The target is a bacterial 8-oxo-dGTP diphosphatase.

Target sequence: MEPIKVTAAIIIKNGKVFIAQRSKDDELSGKWEFPGGKIESGETPQQCLKRELFEEFGIETKILDYFGESIFDYGNKPIHLLSYFAEHLSGELILQVHQNYKWIESGELDKIDWAAADIELAEQLKQRLTK

Starting nanobody, numbered sequentially along the chain: EVQLLESGGGEVQPGGSLRLSCAASGFTISSAIMSWYRQAPGKQREWVSEINIFGRTNYAESVKGRFTISRDNAKNTLYLQMSSLRAEDTAVYYCAKVVKLSRDNDRYHWGQGTLVTVKP

The predicted pose of the binder on its target:
């Protein structure tokens, strides 16, 4: 089965990292993730991520450099997670999908109850941001 | 019960235009993400366009500038205005209601499809 290609945004503002808590209607309710969405056929990852962030949070963003990837299988649901840095340009955050959000310090990245697909990216990001 | 009924497909010459309609029932289309997908013979279904609850529209690169998605909230109907049609636009076109649950989990409600044929 081909992995589902999914984008994830790493948004950093005032030295803090944006994370969002999966919907209460989701099988992984309460777990945290880097927000994003499924890449549609005919869409670039960057177009997808910009579209998904507006749909999920009502925010305009500028998609920056590719950060990294993770492949994880939730049991017959293999996920290929593609992450990019993104900049919050405008818009007040509105939760349309997620049940909560946080801005966390880089030192807290290993203390979050991540969705399994996000664990590797969170570890990579902490290493990248910690000095 | 969510129901979506597409219409407006047919045969057209290259460069021609068609307007597809999708009549929705069982929900208010302005409260949902609504999309058009298409499937050519022997190919995977592909995304064409969407309109979100804020009224923002998005398009696949292959149709940008030629297709326009819109909705009429009073009629609870989604539209796809297609112009400058090409042979590669030949496909069955599907209306979809998209319910997002997470970054990697979406639920779809599909219509039955309407055939668009662009003659060679």

All structures and outcomes described here were computed, and however plausible they look, none was measured.

## Trial 1: K100Q and Y108F

In the binder's CDR3, K100 formed salt bridges with target E52 and E55 and lay against V97, while Y108 grazed target K38 and E40. With K100Q and Y108F, the design ranked far worse than the start. It could not be placed reliably on the target. Losing the salt bridges was a plausible cause, though the two mutations were not separated.

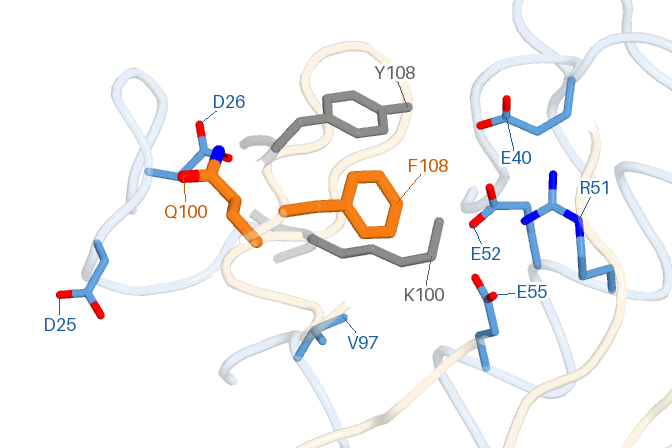
K100Q and Y108F near target E40, E52, E55 and V97, with old side chains gray, new ones orange and target residues blue. Throughout, dashed lines are the polar contacts of just the one model drawn; only those that persist from model to model count as bonds in the text.

## Trial 2: I53Y and N58S

In CDR2, I53 rested on target Q96 and N58 on target R51. The combination of I53Y and N58S ranked far better and became the best design so far. Tyrosine stayed on Q96, serine hardly reached R51, and binder W47 gained a backbone hydrogen bond to target S41. These modest changes did not readily explain so large a gain, and neither mutation could be credited alone.

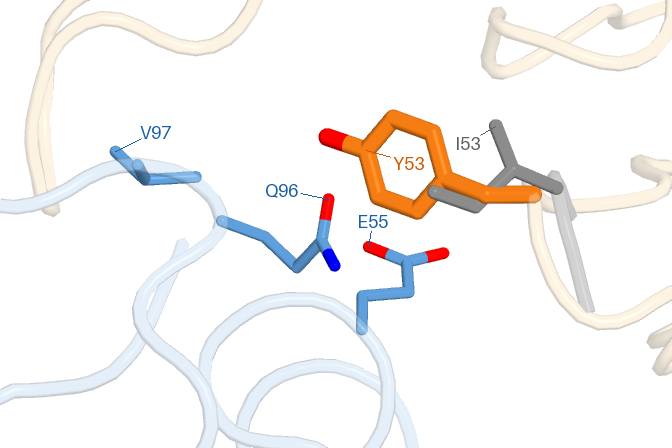
I53Y with target E55, Q96 and V97.

## Trial 3: S58K and Y108D

S58K replaced the serine beside target R51, and Y108D replaced a tyrosine that now hydrogen-bonded to target K38. The pair ranked far worse than the best design so far. The new lysine formed salt bridges with target E40 and E43 but sat near the positive R51, and the aspartate found no stable partner. Binder Y37 and W47 also lost their contacts with target E40. Repulsion and lost contacts may together have outweighed the new bridges.

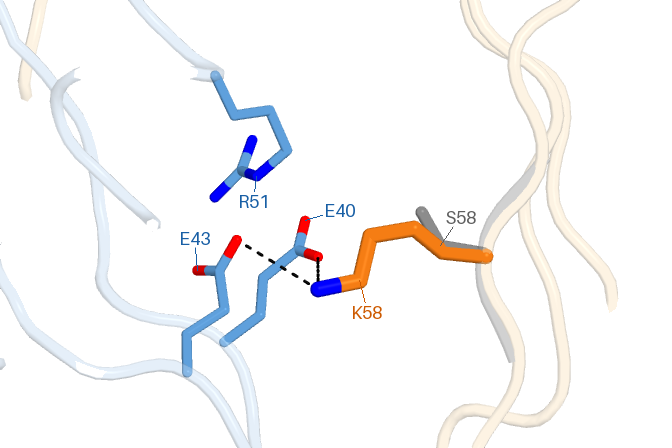
S58K with target E40, E43 and R51, the old binder superimposed on the new pose.

## Trial 4: R56L

Binder R56 lay against target F54 and formed a salt bridge with E60. R56L ranked worse. Leucine kept the packing but lost the bridge, and the binder's W47 and F54 lost contacts with target S41 and Q96, respectively. The cost could have come from the missing charge or from a shift in the surrounding fit.

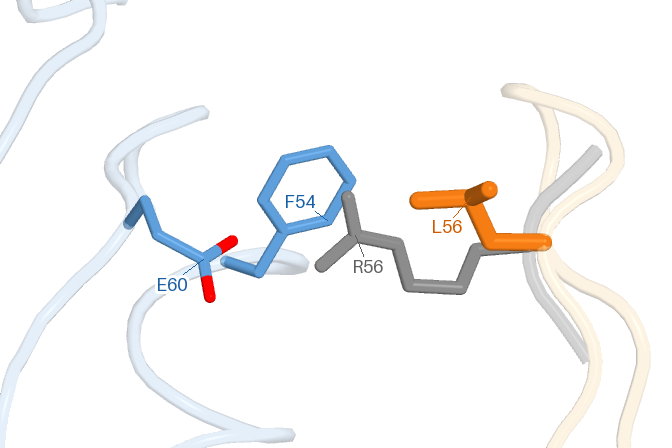
R56L with target F54 and E60.

## Trial 5: R103P

Binder R103 reached into a target pocket lined by V6, P35, G36 and L81, making salt bridges with E33 and D118 and hydrogen bonds with E33 and F34. The R103P variant ranked far worse, and no dependable complex emerged. Proline lacks both arginine's reach and a backbone NH, so it probably could not sustain this network.

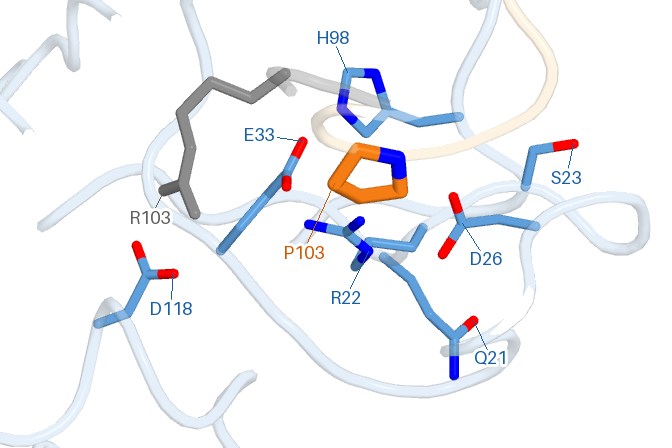
R103P superimposed on the earlier design's pose, near target R22, E33 and D118.

## Trial 6: F54H

The binder's F54 nestled against the target's F54, G58 and Q96. With F54H, the design ranked worse. Histidine retained only the contact with target F54, and binder Y37 and E61 lost hydrogen bonds elsewhere. The smaller, more polar ring likely covered this patch less well.

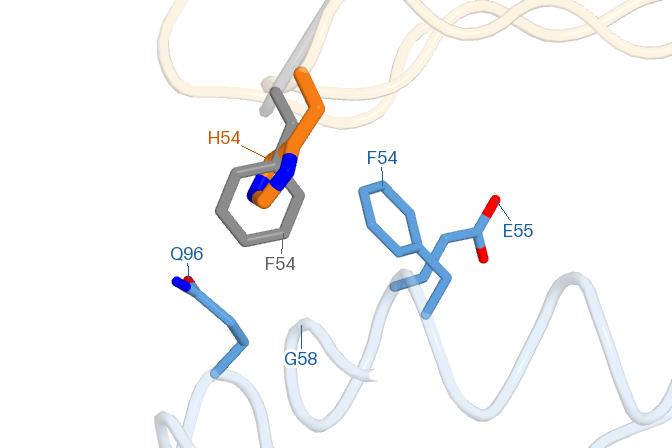
Binder F54H with target F54, E55, G58 and Q96.

## Trial 7: Y53R and R103K

Y53R changed the residue resting on target Q96, and R103K the one bridging target E33 and D118. Together they ranked about the same as the best design so far and were not kept. Arginine still lay on Q96, and lysine preserved both salt bridges while also touching target A8. Both replacements seemed tolerated, although opposing effects could have cancelled.

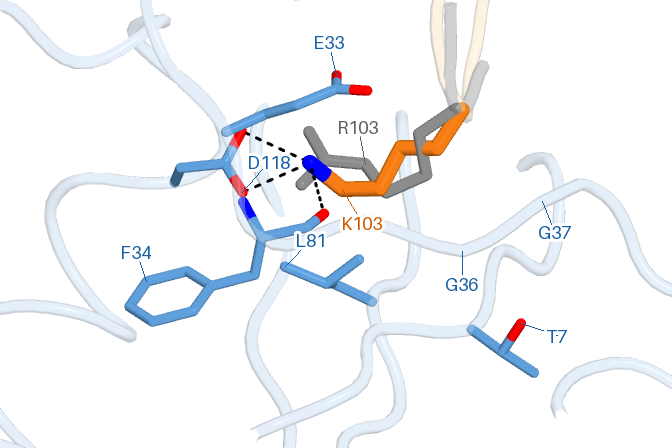
R103K with target E33, F34, G36, L81 and D118.

## Trial 8: R56I and S102D

Binder R56 contacted target F54 and E60, while S102 hydrogen-bonded to target R22 and D26. Combining R56I with S102D gave a design that ranked far worse, with no trustworthy binding geometry. An aspartate near target D26 and E33 may have been repelled, but its share of the loss was not isolated.

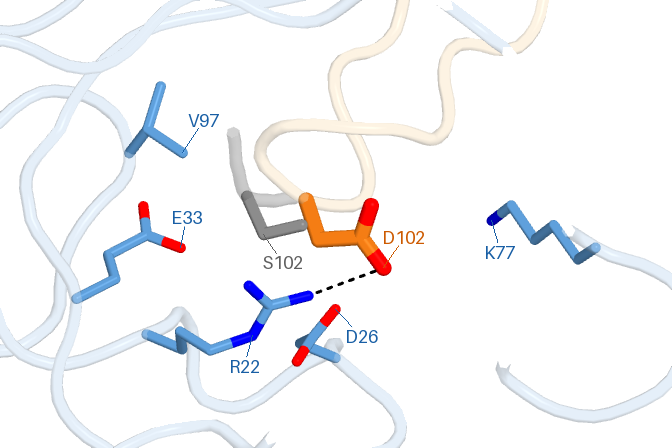
S102D with target R22, D26, E33, K77 and V97.

## Trial 9: Y108F

Y108F removed the binder hydroxyl that hydrogen-bonded to target K38. This ranked worse. Phenylalanine made no lasting contact with the target, suggesting that the hydroxyl was what made the ring useful in this design.

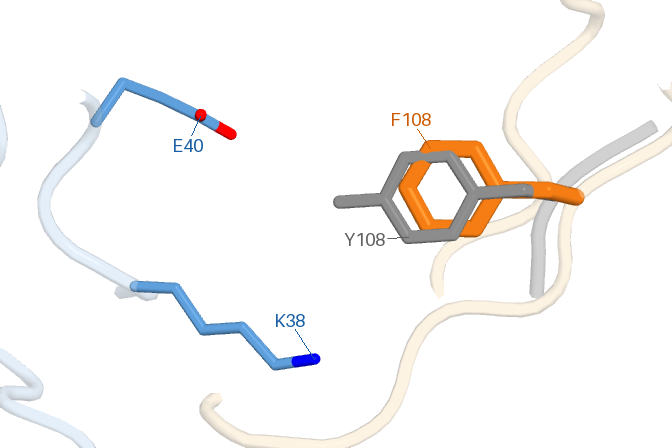
Y108F with target K38 and E40.

## Trial 10: N105K

Binder N105 hydrogen-bonded to D26 and E27 in a target loop. The N105K design ranked worse. Lysine made a salt bridge with E27 but let go of D26, and binder K100, S102 and R103 gave up some contacts. The short amide probably suited this loop more closely than a long side chain did, despite the complementary charge.

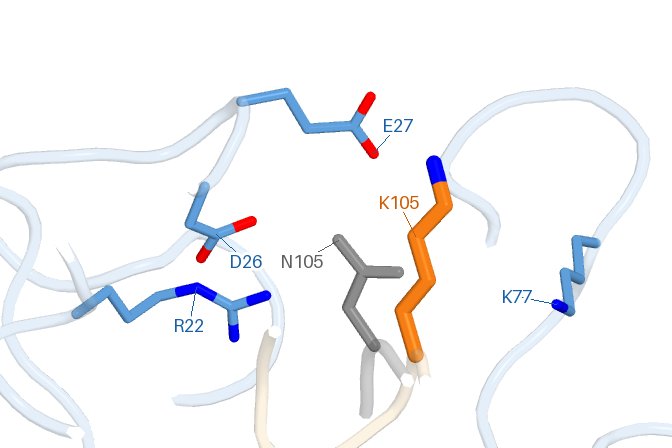
N105K with target R22, D26, E27 and K77.

## Trial 11: R103H

Binder R103 paired with target E33 and D118, but also lay close to the target's positive R22. R103H ranked better and was carried forward with I53Y and N58S. Histidine kept most of the pocket packing and hydrogen-bonded to D118, while its backbone bonded to that of target K38. The salt bridges disappeared, as did the hydrogen bond from binder Y108 to K38. A compact, largely neutral ring may have filled the pocket without the repulsion from R22 that both arginine and lysine faced.

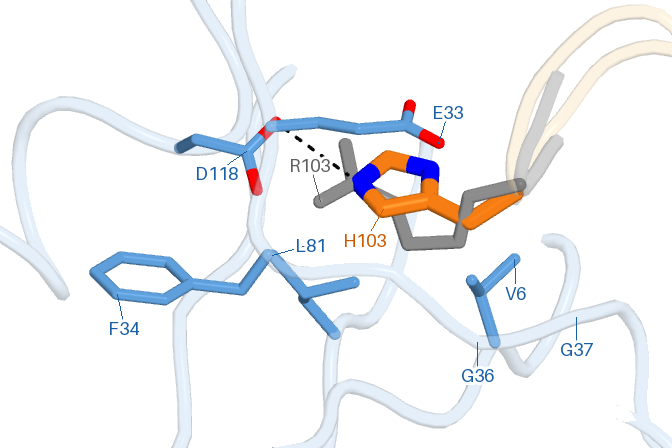
R103H with target V6, E33, G36, L81 and D118.

## Trial 12: D104K

Binder D104 formed salt bridges with target R22 and K77 and touched I79. Reversing its charge with D104K ranked far worse. The binder's placement became uncertain, most likely because a positive side chain now faced two positive partners.

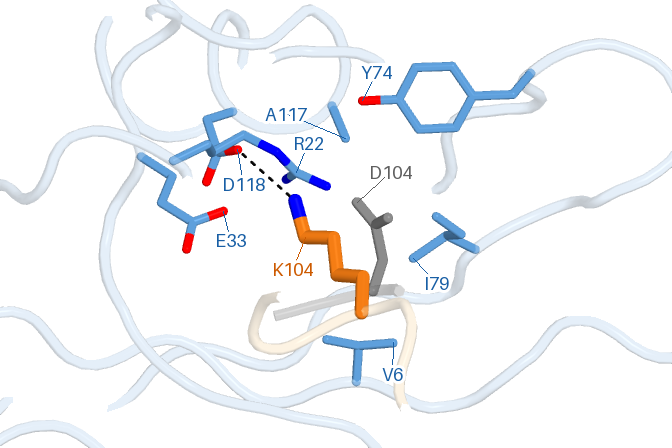
D104K with target V6, R22, E33, Y74 and I79.

## Trial 13: S102N and N105G

Hydrogen bonds linked binder S102 to target R22, and binder N105 to target D26 and E27. The variant carrying S102N and N105G ranked far worse and had no convincing pose. Crowding at 102, or lost bonds and added flexibility at 105, could have been responsible.

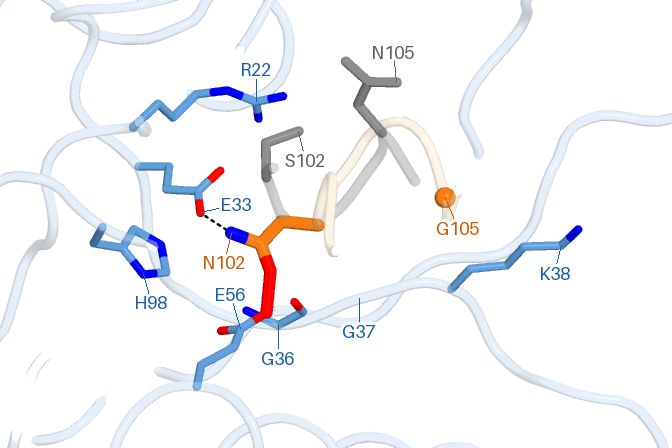
S102N and N105G with target R22, E33, G36 and K38.

## Trial 14: K100W

K100W replaced the binder lysine that paired with target E52 and E55 and rested on V97. The result ranked far worse, and its contacts could not be modelled with confidence. Tryptophan is bulky and, like the glutamine tried earlier, uncharged, so both results were consistent with these glutamates needing a positive partner.

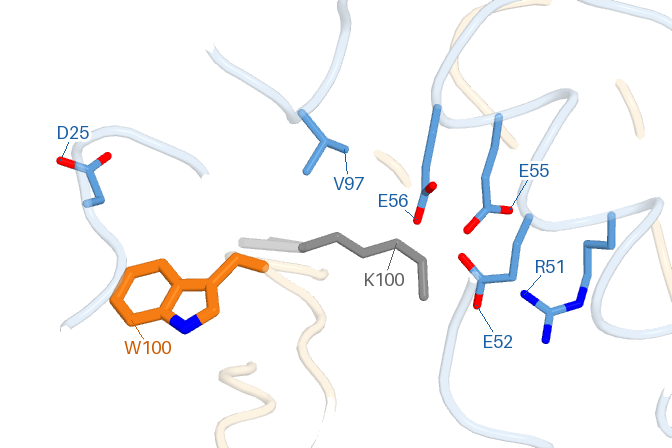
K100W superimposed on the earlier design's pose, near target R51, E52, E55 and V97.

## Trial 15: R107G and Y108W

Binder R107 only brushed target D25, and Y108 now made just glancing contact with target K38 and E40. R107G with Y108W ranked far worse, leaving no reliable complex. Such light contacts did not explain the drop; an altered CDR3 conformation was one possibility.

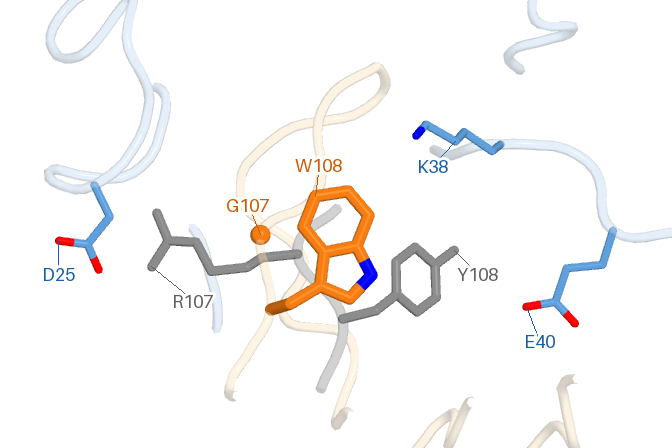
R107G and Y108W with target D25, K38 and E40.

## Trial 16: R56S

R56S shortened the binder side chain that lay on target F54 and paired with E60. It ranked about level with the best design so far and was not adopted. Serine still touched F54 but made no salt bridge, which suggested that the bridge was dispensable here.

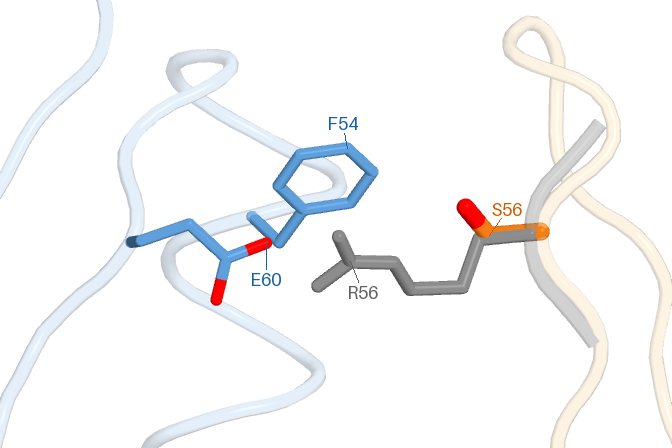
R56S with target F54 and E60.

## Trial 17: R56I

R56I, now on its own, replaced the same arginine beside target F54 and E60. This variant ranked worse. Like serine, isoleucine kept F54 and lost E60, so the contacts did not explain the difference. Since leucine had also ranked worse, a branched hydrophobic side chain may sit poorly here.

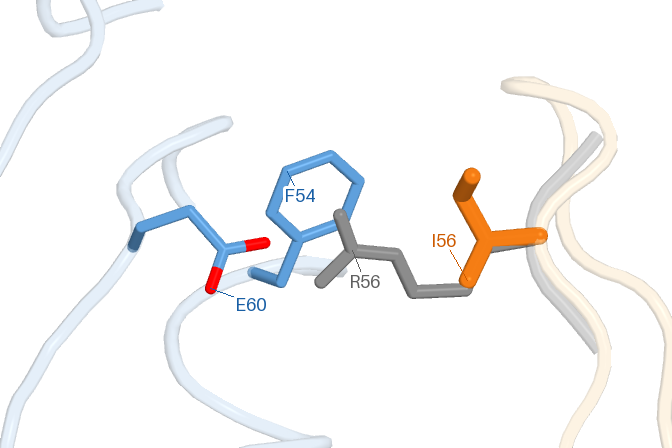
R56I with target F54 and E60.

## Trial 18: S58W

Binder S58 scarcely reached target R51. With S58W, the design ranked better, and the mutation was kept. Tryptophan spread across R51, F54 and E55 on the target helix. Binder Y37 added packing against target E40, and binder E61 a hydrogen bond to target Q47, while binder N52 left E55. The broad ring probably covered surface that serine had left open.

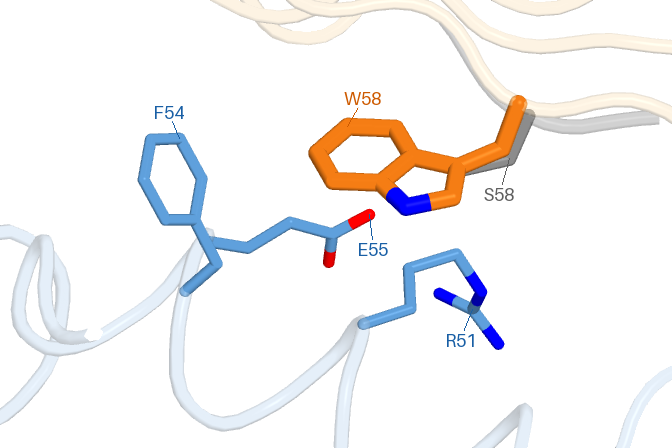
S58W with target R51, F54 and E55.

## The final design

The best design overall came from trial 18 and differed from the start by I53Y, N58W and R103H. It ranked far better than the starting nanobody, and its interface was predicted with confidence.

Final sequence: EVQLLESGGGEVQPGGSLRLSCAASGFTISSAIMSWYRQAPGKQREWVSEINYFGRTWYAESVKGRFTISRDNAKNTLYLQMSSLRAEDTAVYYCAKVVKLSHDNDRYHWGQGTLVTVKP

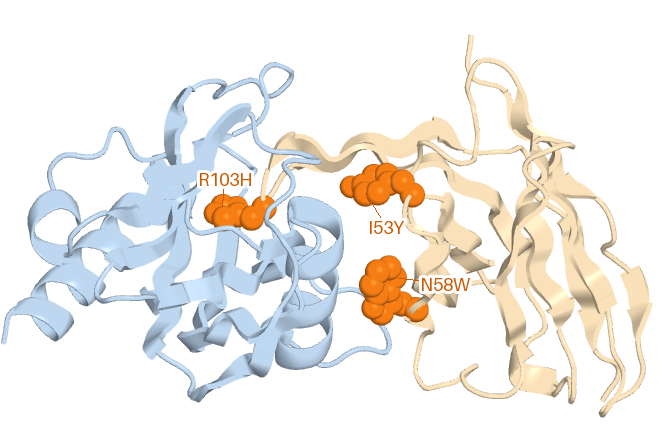
The whole final complex, with the target pale blue, the binder pale orange and side chains that differ from the start as orange spheres.

## What this target wants

The predictions favor a CDR3 matched to the target's local charges: lysine at 100 for target E52 and E55, and aspartate at 104 for target R22 and K77. At 103 they prefer histidine, which fits a pocket bordered by both acidic and basic residues. Short hydrogen-bonding side chains appear to suit 102 and 105, facing target R22, D26 and E27, although S102 was never changed alone.

In CDR2 they favor aromatic coverage, with phenylalanine at 54 against target F54 and Q96, and tryptophan at 58 across the helix. Tyrosine at 53 fits against target Q96, but its own contribution was not isolated. Position 56 accepts arginine or serine. The binder's framework residues Y37, W47 and E61, never mutated, hold the target loop from E40 to E43.

The predictions argue against removing the charge at binder position 100 or reversing it at 104, and against proline at 103, lysine at 105, histidine at 54, and leucine or isoleucine at 56. They also favor leaving R107 and Y108 in place, however light their contacts look.